# Side-chain substitutions in a nanobody against a CinA domain protein

The target is a CinA C-terminal domain-containing protein from Bacillota.

Target sequence: MIKEIVKICGLSKEEILSKLKVFEGFGVDFSVEENCLDATITMTSDASRDVFETVKSRVYNVFEEEVYSASEGSLEEIAARLLRMNNRTLAVGESLTGGEICSRLTSIAGISANFYEGIVCYNRASKVERLGVPKSVLADYGAVSRETAYAMVKGLCKRPVDIALATTGLAGPTGDEGKPVGLVYIAVGGGEFITVFERRFSGSRNEIRTATSNVALFYLIRYLKGDILRL

Starting nanobody, numbered sequentially rather than by an antibody scheme: ELQLVESGGGLVQAGGSLTVSCAASGFTSRHGTMGWSRQAPGKERELVAAINSDGNAGYADTVKGRFTISRDNAKNTLYLQMNSLKPEDTAMYYCAKLVTRYGNYETYWGQGTQVTVSG

The two are predicted to dock like this:
Amino acid sequence: MIKEIVKICGLSKEEILSKLKVFEGFGVDFSVEENCLDATITMTSDASRDVFETVKSRVYNVFEEEVYSASEGSLEEIAARLLRMNNRTLAVGESLTGGEICSRLTSIAGISANFYEGIVCYNRASKVERLGVPKSVLADYGAVSRETAYAMVKGLCKRPVDIALATTGLAGPTGDEGKPVGLVYIAVGGGEFITVFERRFSGSRNEIRTATSNVALFYLIRYLKGDILRL
Amino acid sequence: ELQLVESGGGLVQAGGSLTVSCAASGFTSRHGTMGWSRQAPGKERELVAAINSDGNAGYADTVKGRFTISRDNAKNTLYLQMNSLKPEDTAMYYCAKLVTRYGNYETYWGQGTQVTVSG
Repeated sequence: MIKEIVKICGLSKEEILSKLKVFEGFGVDFSVEENCLDATITMTSDASRDVFETVKSRVYNVFEEEVYSASEGSLEEIAARLLRMNNRTLAVGESLTGGEICSRLTSIAGISANFYEGIVCYNRASKVERLGVPKSVLADYGAVSRETAYAMVKGLCKRPVDIALATTGLAGPTGDEGKPVGLVYIAVGGGEFITVFERRFSGSRNEIRTATSNVALFYLIRYLKGDILRL
Repeated sequence: ELQLVESGGGLVQAGGSLTVSCAASGFTSRHGTMGWSRQAPGKERELVAAINSDGNAGYADTVKGRFTISRDNAKNTLYLQMNSLKPEDTAMYYCAKLVTRYGNYETYWGQGTQVTVSG
């Protein structure tokens, strides 16, 4: 019996199972464990190695952008290893995620070589004072916006770090200023190049916060793995 | 055969606009991040803009607000709209596509298209 895993981030269990249906009848069984968009697909088979490798290759084609690992390891473990291997330093700015990203990164022994600072800039005033987010950006676009997430990373990049990661969004239970619960912006980048991702997550307040933390760590992993394109 | 073919480069006056495009062929997936890098004479190649399959884009500080990256997934084509061009934007512009294999990335490059900004 062959048994291998694929770890992916960004899709719900239902979405993953729906995409796996095309592989029914090829002698490979699938099971999916998923928590707040962080998932492990387990593939098992009694078929030949050639058949198994063919199905596995096609699974990777289906989940191309969502795959972050072919082996065990948490998102924070993989991010920490990539920071160390690439000799890169990181600063993190958290709003809705409330320190969850920083807590998970600091659970990894030896992270102080690569993790410079984490800031929970929860209040609008804190974003201005600690990260230099322009008051006009907050007035014109609000704290939950592409523009604010970008400005948070710009401020973090004033630290002596190679990479910054920031989260801002609406964990609920109610929306704010005409924006829906679950609207989240995640920004990642270095001083010269910054990308902002918009997501809509569902679930309870804590589920939205954890999904944001998982996806933010996944975007950091993609940034660290993504050669010259850094996305 | 996996190919990226850039086009649309040329000579333009400072303050002008130009669109470069990149046609991708032979790729089994229309997903994956695509982007533009440039190399000016005597300088290292630098990332200018990138866009993922969901349409989320990133820009270098030197071009943000002036350049817009976009993609047409149905045509497997990448675009870079360049406005308010400066002589400093003169460079060979290269298209790139990131392909994921077993959780690892592989980057494919085009041959480039020359953009020259005079004045």

All structures and binding outcomes described here come from computation, and none has been measured.

## Trial 1: His31 to Arg

The binder bearing His31 to Arg is predicted to outperform the starting design by a wide margin, and becomes the current lead. In CDR1, histidine rests against target Glu65. Arginine instead forms a salt bridge with target Glu66, lies against Glu64 and hydrogen-bonds to the Val62 backbone. Binder Thr33 also gains a backbone hydrogen bond to target Glu65. A long, positive side chain appears well matched here to the run of glutamates.

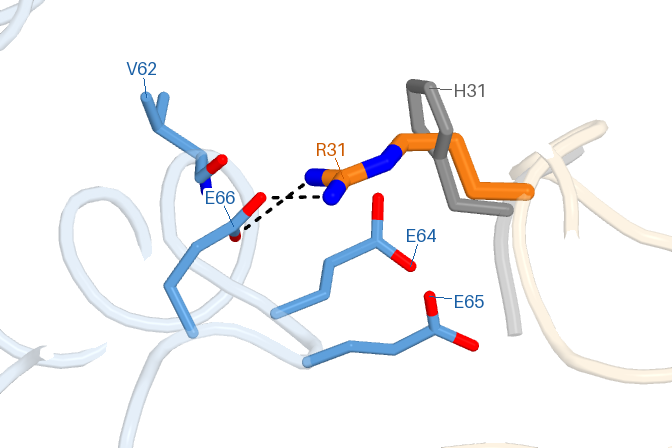
His31 to Arg, with the old side chain in gray, the new in orange, and target Val62, Glu64, Glu65 and Glu66 in blue. Only one of the repeated predictions is pictured each time, with dashes for its possible hydrogen bonds; the discussion ignores those that don't recur across predictions.

## Trial 2: Gly32 to Arg

Against the current lead, Gly32 to Arg is predicted to make a far poorer binder, so glycine stays. The backbone hydrogen bond from this CDR1 position to target Glu65 disappears, although arginine gains a salt bridge with target Glu64 and bonds to its backbone. Fitting a side chain here may cost more than the charge pairing returns.

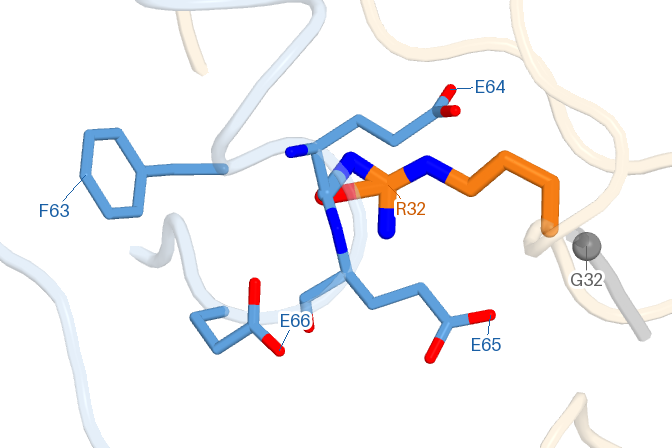
Gly32 to Arg beside target Phe63, Glu64, Glu65 and Glu66.

## Trial 3: Thr33 to Tyr

With Thr33 to Tyr, computed affinity roughly matches that of the current lead, which is retained. This CDR1 threonine touches target Leu231 and bonds through its backbone to target Glu65. Tyrosine lies against target Asp227 and Ile228 instead, while binder Leu98 and Tyr105 pick up contact with target Arg230. The new packing seems to offset what is lost.

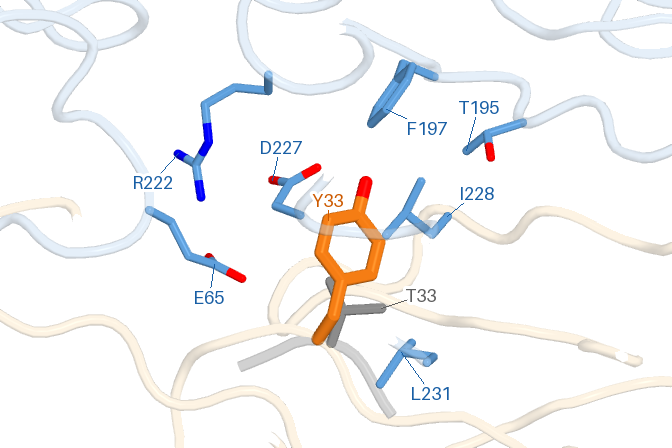
Thr33 to Tyr among target residues including Glu65, Asp227, Ile228 and Leu231.

## Trial 4: Lys97 to Val

The Lys97 to Val variant is expected to bind much less strongly and is set aside. This CDR3 lysine only grazes target Leu229, and the variant cannot be placed reliably on the target, so contacts do not explain the loss. Lysine may support the shape of the loop.

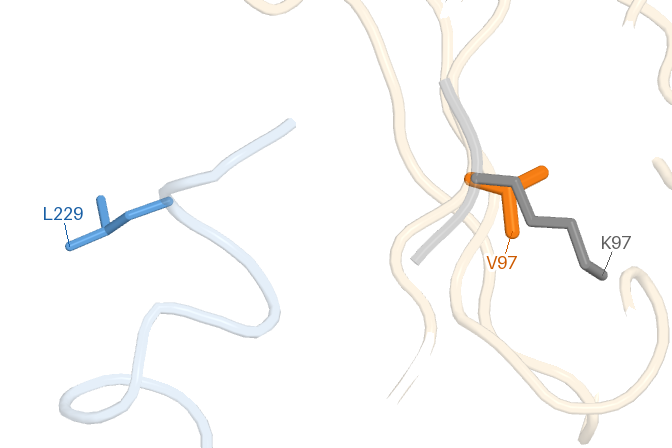
Lys97 to Val near target Leu229.

## Trial 5: Tyr102 to Leu

The Tyr102 to Leu variant and the current lead are modelled as binding about equally, and tyrosine stays. From CDR3, tyrosine contacts Ser57 and Tyr60 on a target helix and hydrogen-bonds to the serine. Leucine keeps only the Tyr60 contact, which suggests that hydrophobic packing is sufficient here.

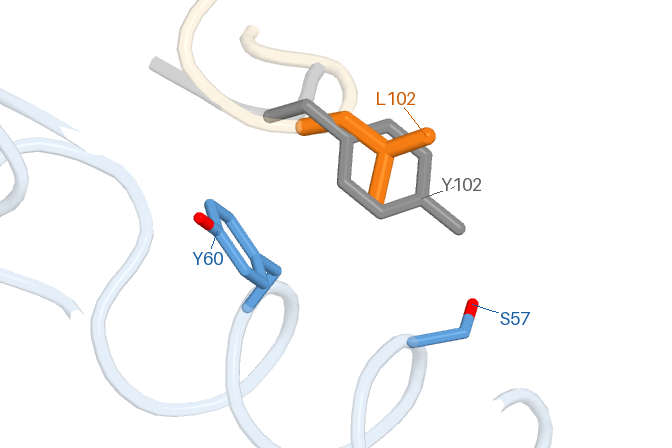
Tyr102 to Leu with target Ser57 and Tyr60.

## Trial 6: Gly103 to Asp

Gly103 to Asp tightens the binder's predicted hold on the target and joins Arg31 in the current lead. This CDR3 position keeps its backbone hydrogen bond to target Lys225. The new side chain settles against target Ser69 and Ala70 and bonds to the Ala70 backbone, while binder Tyr102 loses contact with target Ser57. The gain plausibly comes from filling space beside a target loop that glycine cannot reach.

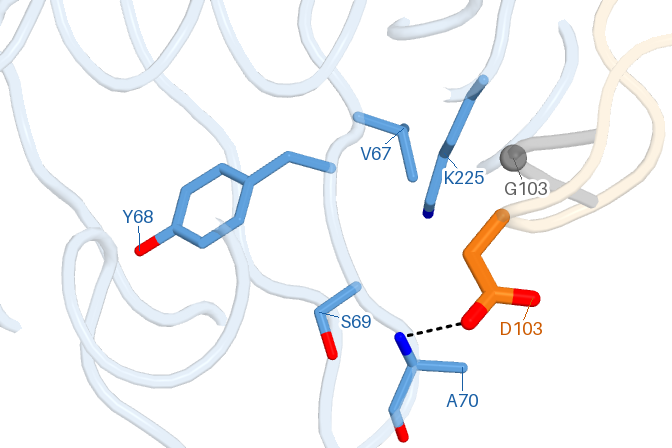
Gly103 to Asp with target Val67, Tyr68, Ser69, Ala70 and Lys225.

## Trial 7: Asp103 to Phe

The binder bearing Asp103 to Phe underperforms the current lead in the predictions and is not kept. The ring reaches target Tyr60 and still touches Ala70, but the Ser69 contact and the hydrogen bonds to Ala70 and Lys225 are gone. Binder Tyr105 also parts from target Gly226. Phenylalanine may be too bulky for the loop to sit as before.

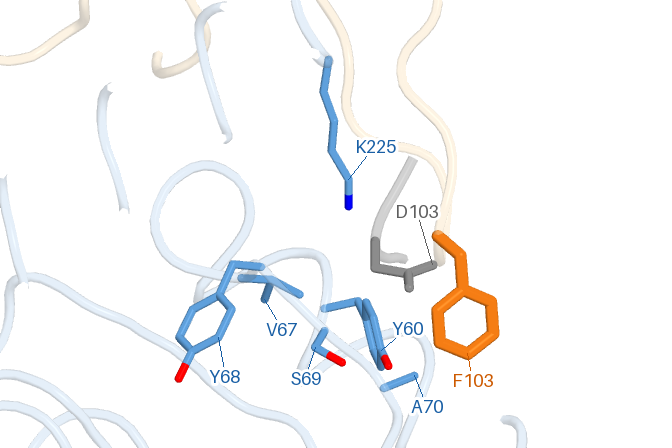
Asp103 to Phe among target residues including Tyr60, Ser69, Ala70 and Lys225.

## Trial 8: Ala57 to Lys

Ala57 to Lys is predicted to leave binding essentially unchanged, and the current lead stands. In CDR2, alanine brushes target Thr195 and Val196, whereas lysine finds no lasting partner. Neither side chain appears to contribute much.

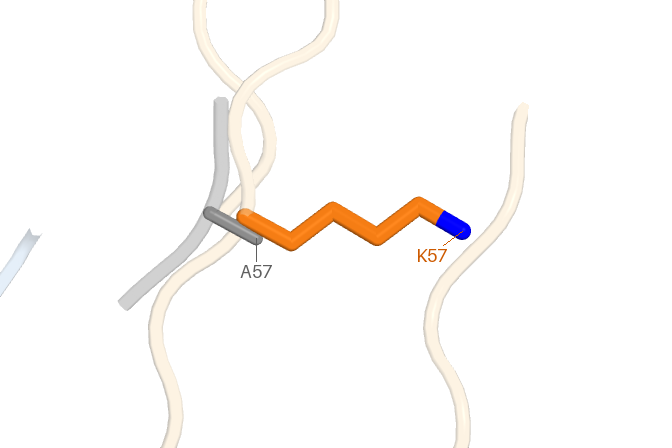
Ala57 to Lys, with no target residue near enough to draw.

## Trial 9: Gly35 to Ser

With Gly35 to Ser, computed affinity falls below that of the current lead, so glycine remains. This CDR1 glycine has no persistent contact with the target. Serine just reaches target Leu229, and binder Ala50 gains contact with target Phe193. These additions do not account for the decline, which may arise within the nanobody itself.

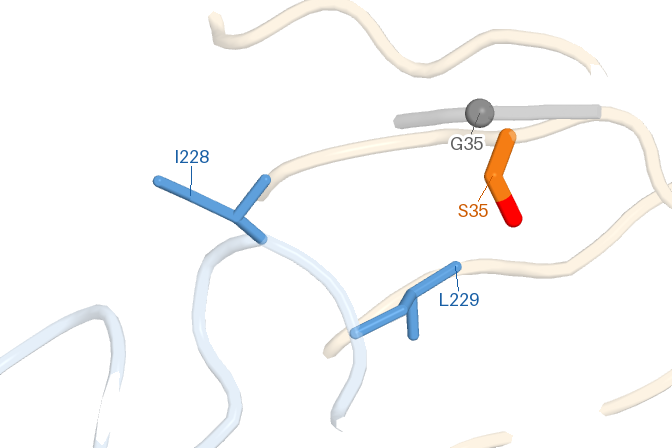
Gly35 to Ser near target Ile228 and Leu229.

## Trial 10: Gly58 to Leu

The Gly58 to Leu variant is expected to bind far less strongly than the current lead and is dropped. This CDR2 glycine skims the target strand from Phe193 to Thr195. The variant yields no dependable bound arrangement, so any explanation is tentative, but leucine may lack room so close to the strand.

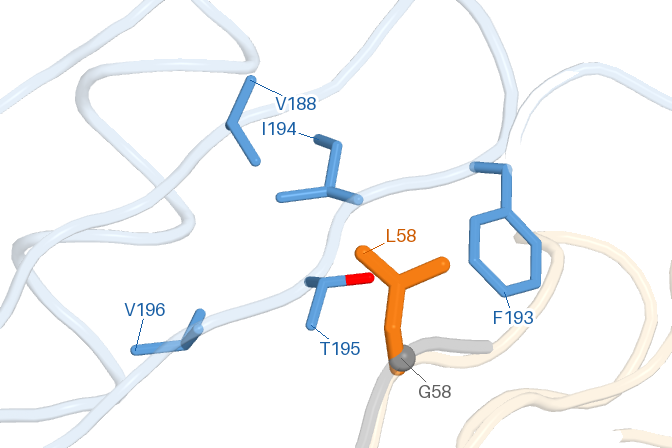
Gly58 to Leu, overlaid on the earlier design's pose, near target Phe193, Ile194 and Thr195.

## Trial 11: Asp103 to Val

Set against the current lead, the Asp103 to Val variant is modelled as binding about the same, and aspartate stays. Valine preserves the packing against target Ser69 and Ala70 and the backbone bond to Lys225, but makes no hydrogen bond to Ala70. Taken with glycine and phenylalanine, this suggests that a compact side chain matters more here than charge.

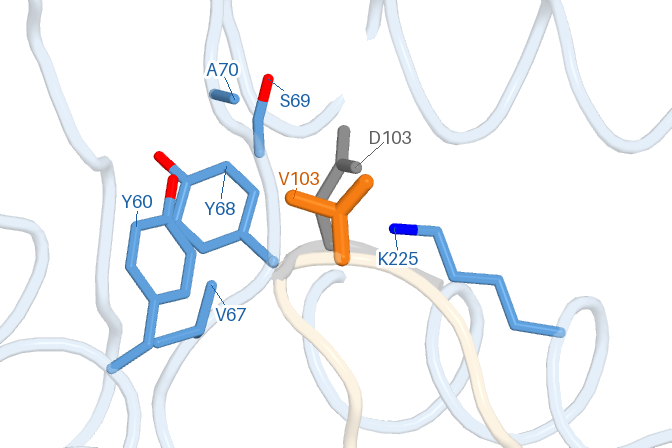
Asp103 to Val among target residues including Ser69, Ala70 and Lys225.

## Trial 12: Gly32 to Asn

Gly32 to Asn loosens the predicted hold relative to the current lead and is not carried forward. The backbone bond to target Glu65 gives way to a hydrogen bond with target Glu64, which also gains a salt bridge from binder Arg31. As with arginine at position 32, added polar contacts apparently fail to repay the loss of glycine.

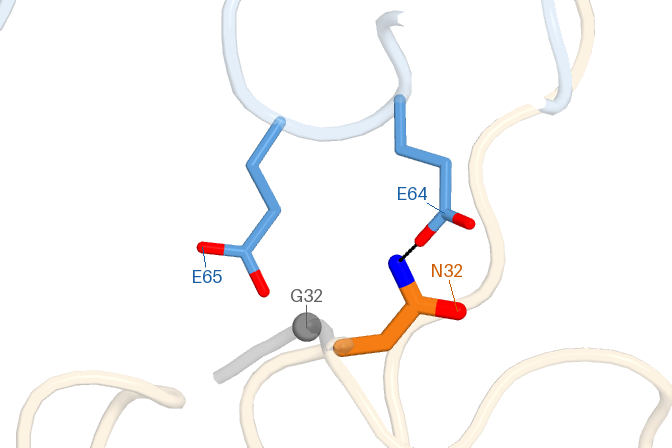
Gly32 to Asn beside target Glu64 and Glu65.

## Trial 13: Gly32 to Lys

The binder bearing Gly32 to Lys is predicted to underperform the current lead, so glycine again remains. Lysine touches target Glu64 and keeps the backbone bond to Glu65, so loss of that bond cannot explain every result here. Glycine's small size or backbone flexibility is more likely what the loop needs.

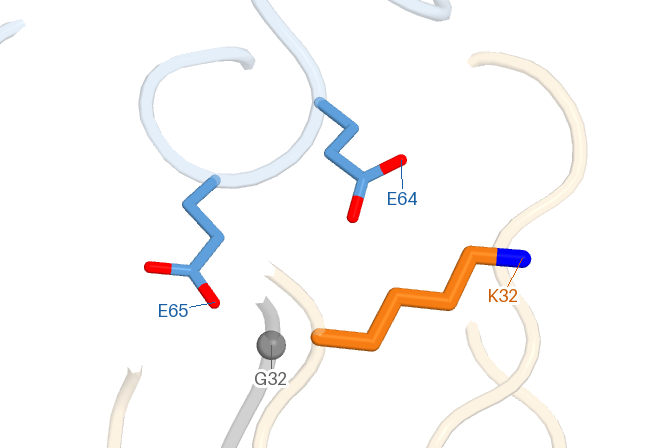
Gly32 to Lys beside target Glu64 and Glu65.

## Trial 14: Asn56 to Asp

Asn56 to Asp is predicted to make a better binder and enters the current lead. This CDR2 residue stays against target Phe197 but loses its hydrogen bond to the Glu198 backbone. The gains lie elsewhere: binder Tyr59 pairs backbone to backbone with target Ile194, binder Asn52 meets target Leu231, and binder Thr33 bonds to that leucine's backbone. Exchanging an amide for a similarly sized carboxylate may let the neighboring segments seat more closely.

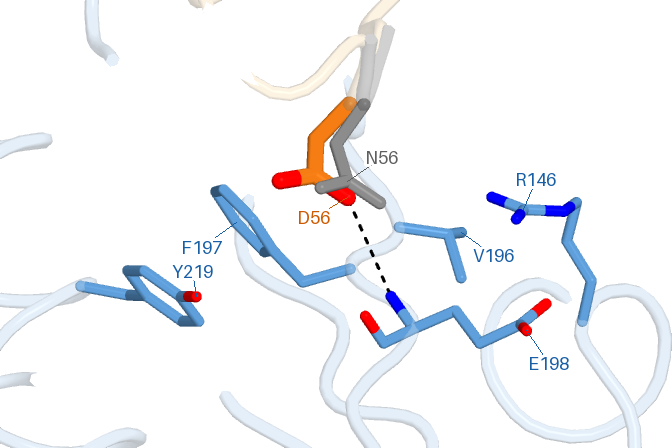
Asn56 to Asp with target Arg146, Val196, Phe197, Glu198 and Tyr219.

## Trial 15: Thr33 to Glu

With Thr33 to Glu, computed affinity decreases relative to the current lead, and threonine is kept. Threonine now rests against target Leu229 and Leu231 and forms hydrogen bonds with Glu65 and the Leu231 backbone. Glutamate makes only glancing contact with target Glu65, Arg222 and Leu229, and binder Asn52 separates from target Leu231. Unlike tyrosine, it seems to offer no replacement packing on this partly hydrophobic surface.

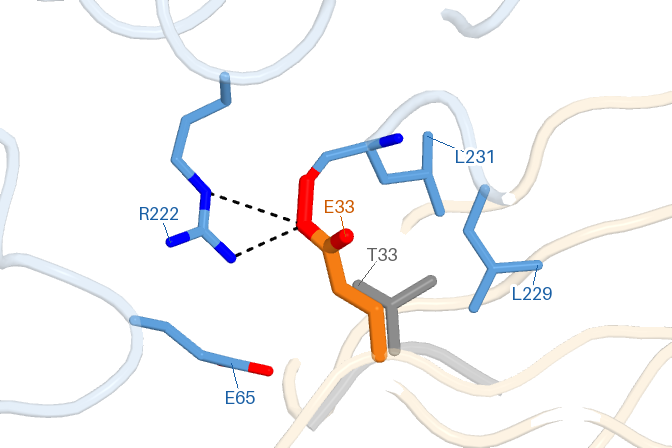
Thr33 to Glu with target Glu65, Arg222, Leu229 and Leu231.

## The highest-ranked design

The best variant in the series combines His31 to Arg, Asn56 to Asp and Gly103 to Asp. It is predicted to bind far better than the starting nanobody, and its interface is modelled with confidence.

Final sequence: ELQLVESGGGLVQAGGSLTVSCAASGFTSRRGTMGWSRQAPGKERELVAAINSDGDAGYADTVKGRFTISRDNAKNTLYLQMNSLKPEDTAMYYCAKLVTRYDNYETYWGQGTQVTVSG

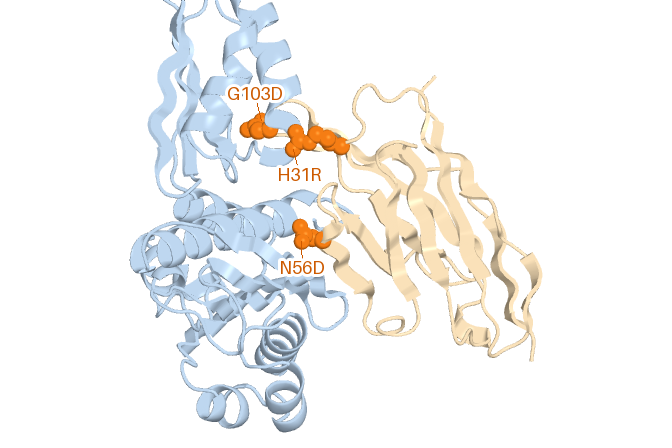
The whole complex, with the target in pale blue, the binder in pale orange, and binder Arg31, Asp56 and Asp103 as orange spheres.

## What the target wants from a binder

The predictions favor a long, positive side chain at binder position 31, facing target Glu64 to Glu66. They favor a compact residue at 103, aspartate or valine, against target Ser69 and Ala70, and aspartate over asparagine at 56, beside target Phe197. Binder position 33 accepts threonine or tyrosine against the target's C-terminal loop, and 102 accepts tyrosine or leucine against target Tyr60.

Framework residues also carry the modelled interface, although no trial varies them. Binder Leu47 lies against target Phe193, Leu229 and Arg230, binder Trp109 meets target Ile228, and binder Asp61 forms a salt bridge with target Lys154.

On the binder, the predictions disfavor glutamate at 33, a bulky ring at 103, valine in place of Lys97, and every replacement tried for the glycines at 32, 35 and 58. They favor adding contacts where a side chain appears to fit, and treating these glycines and Lys97 with caution even where they scarcely meet the target.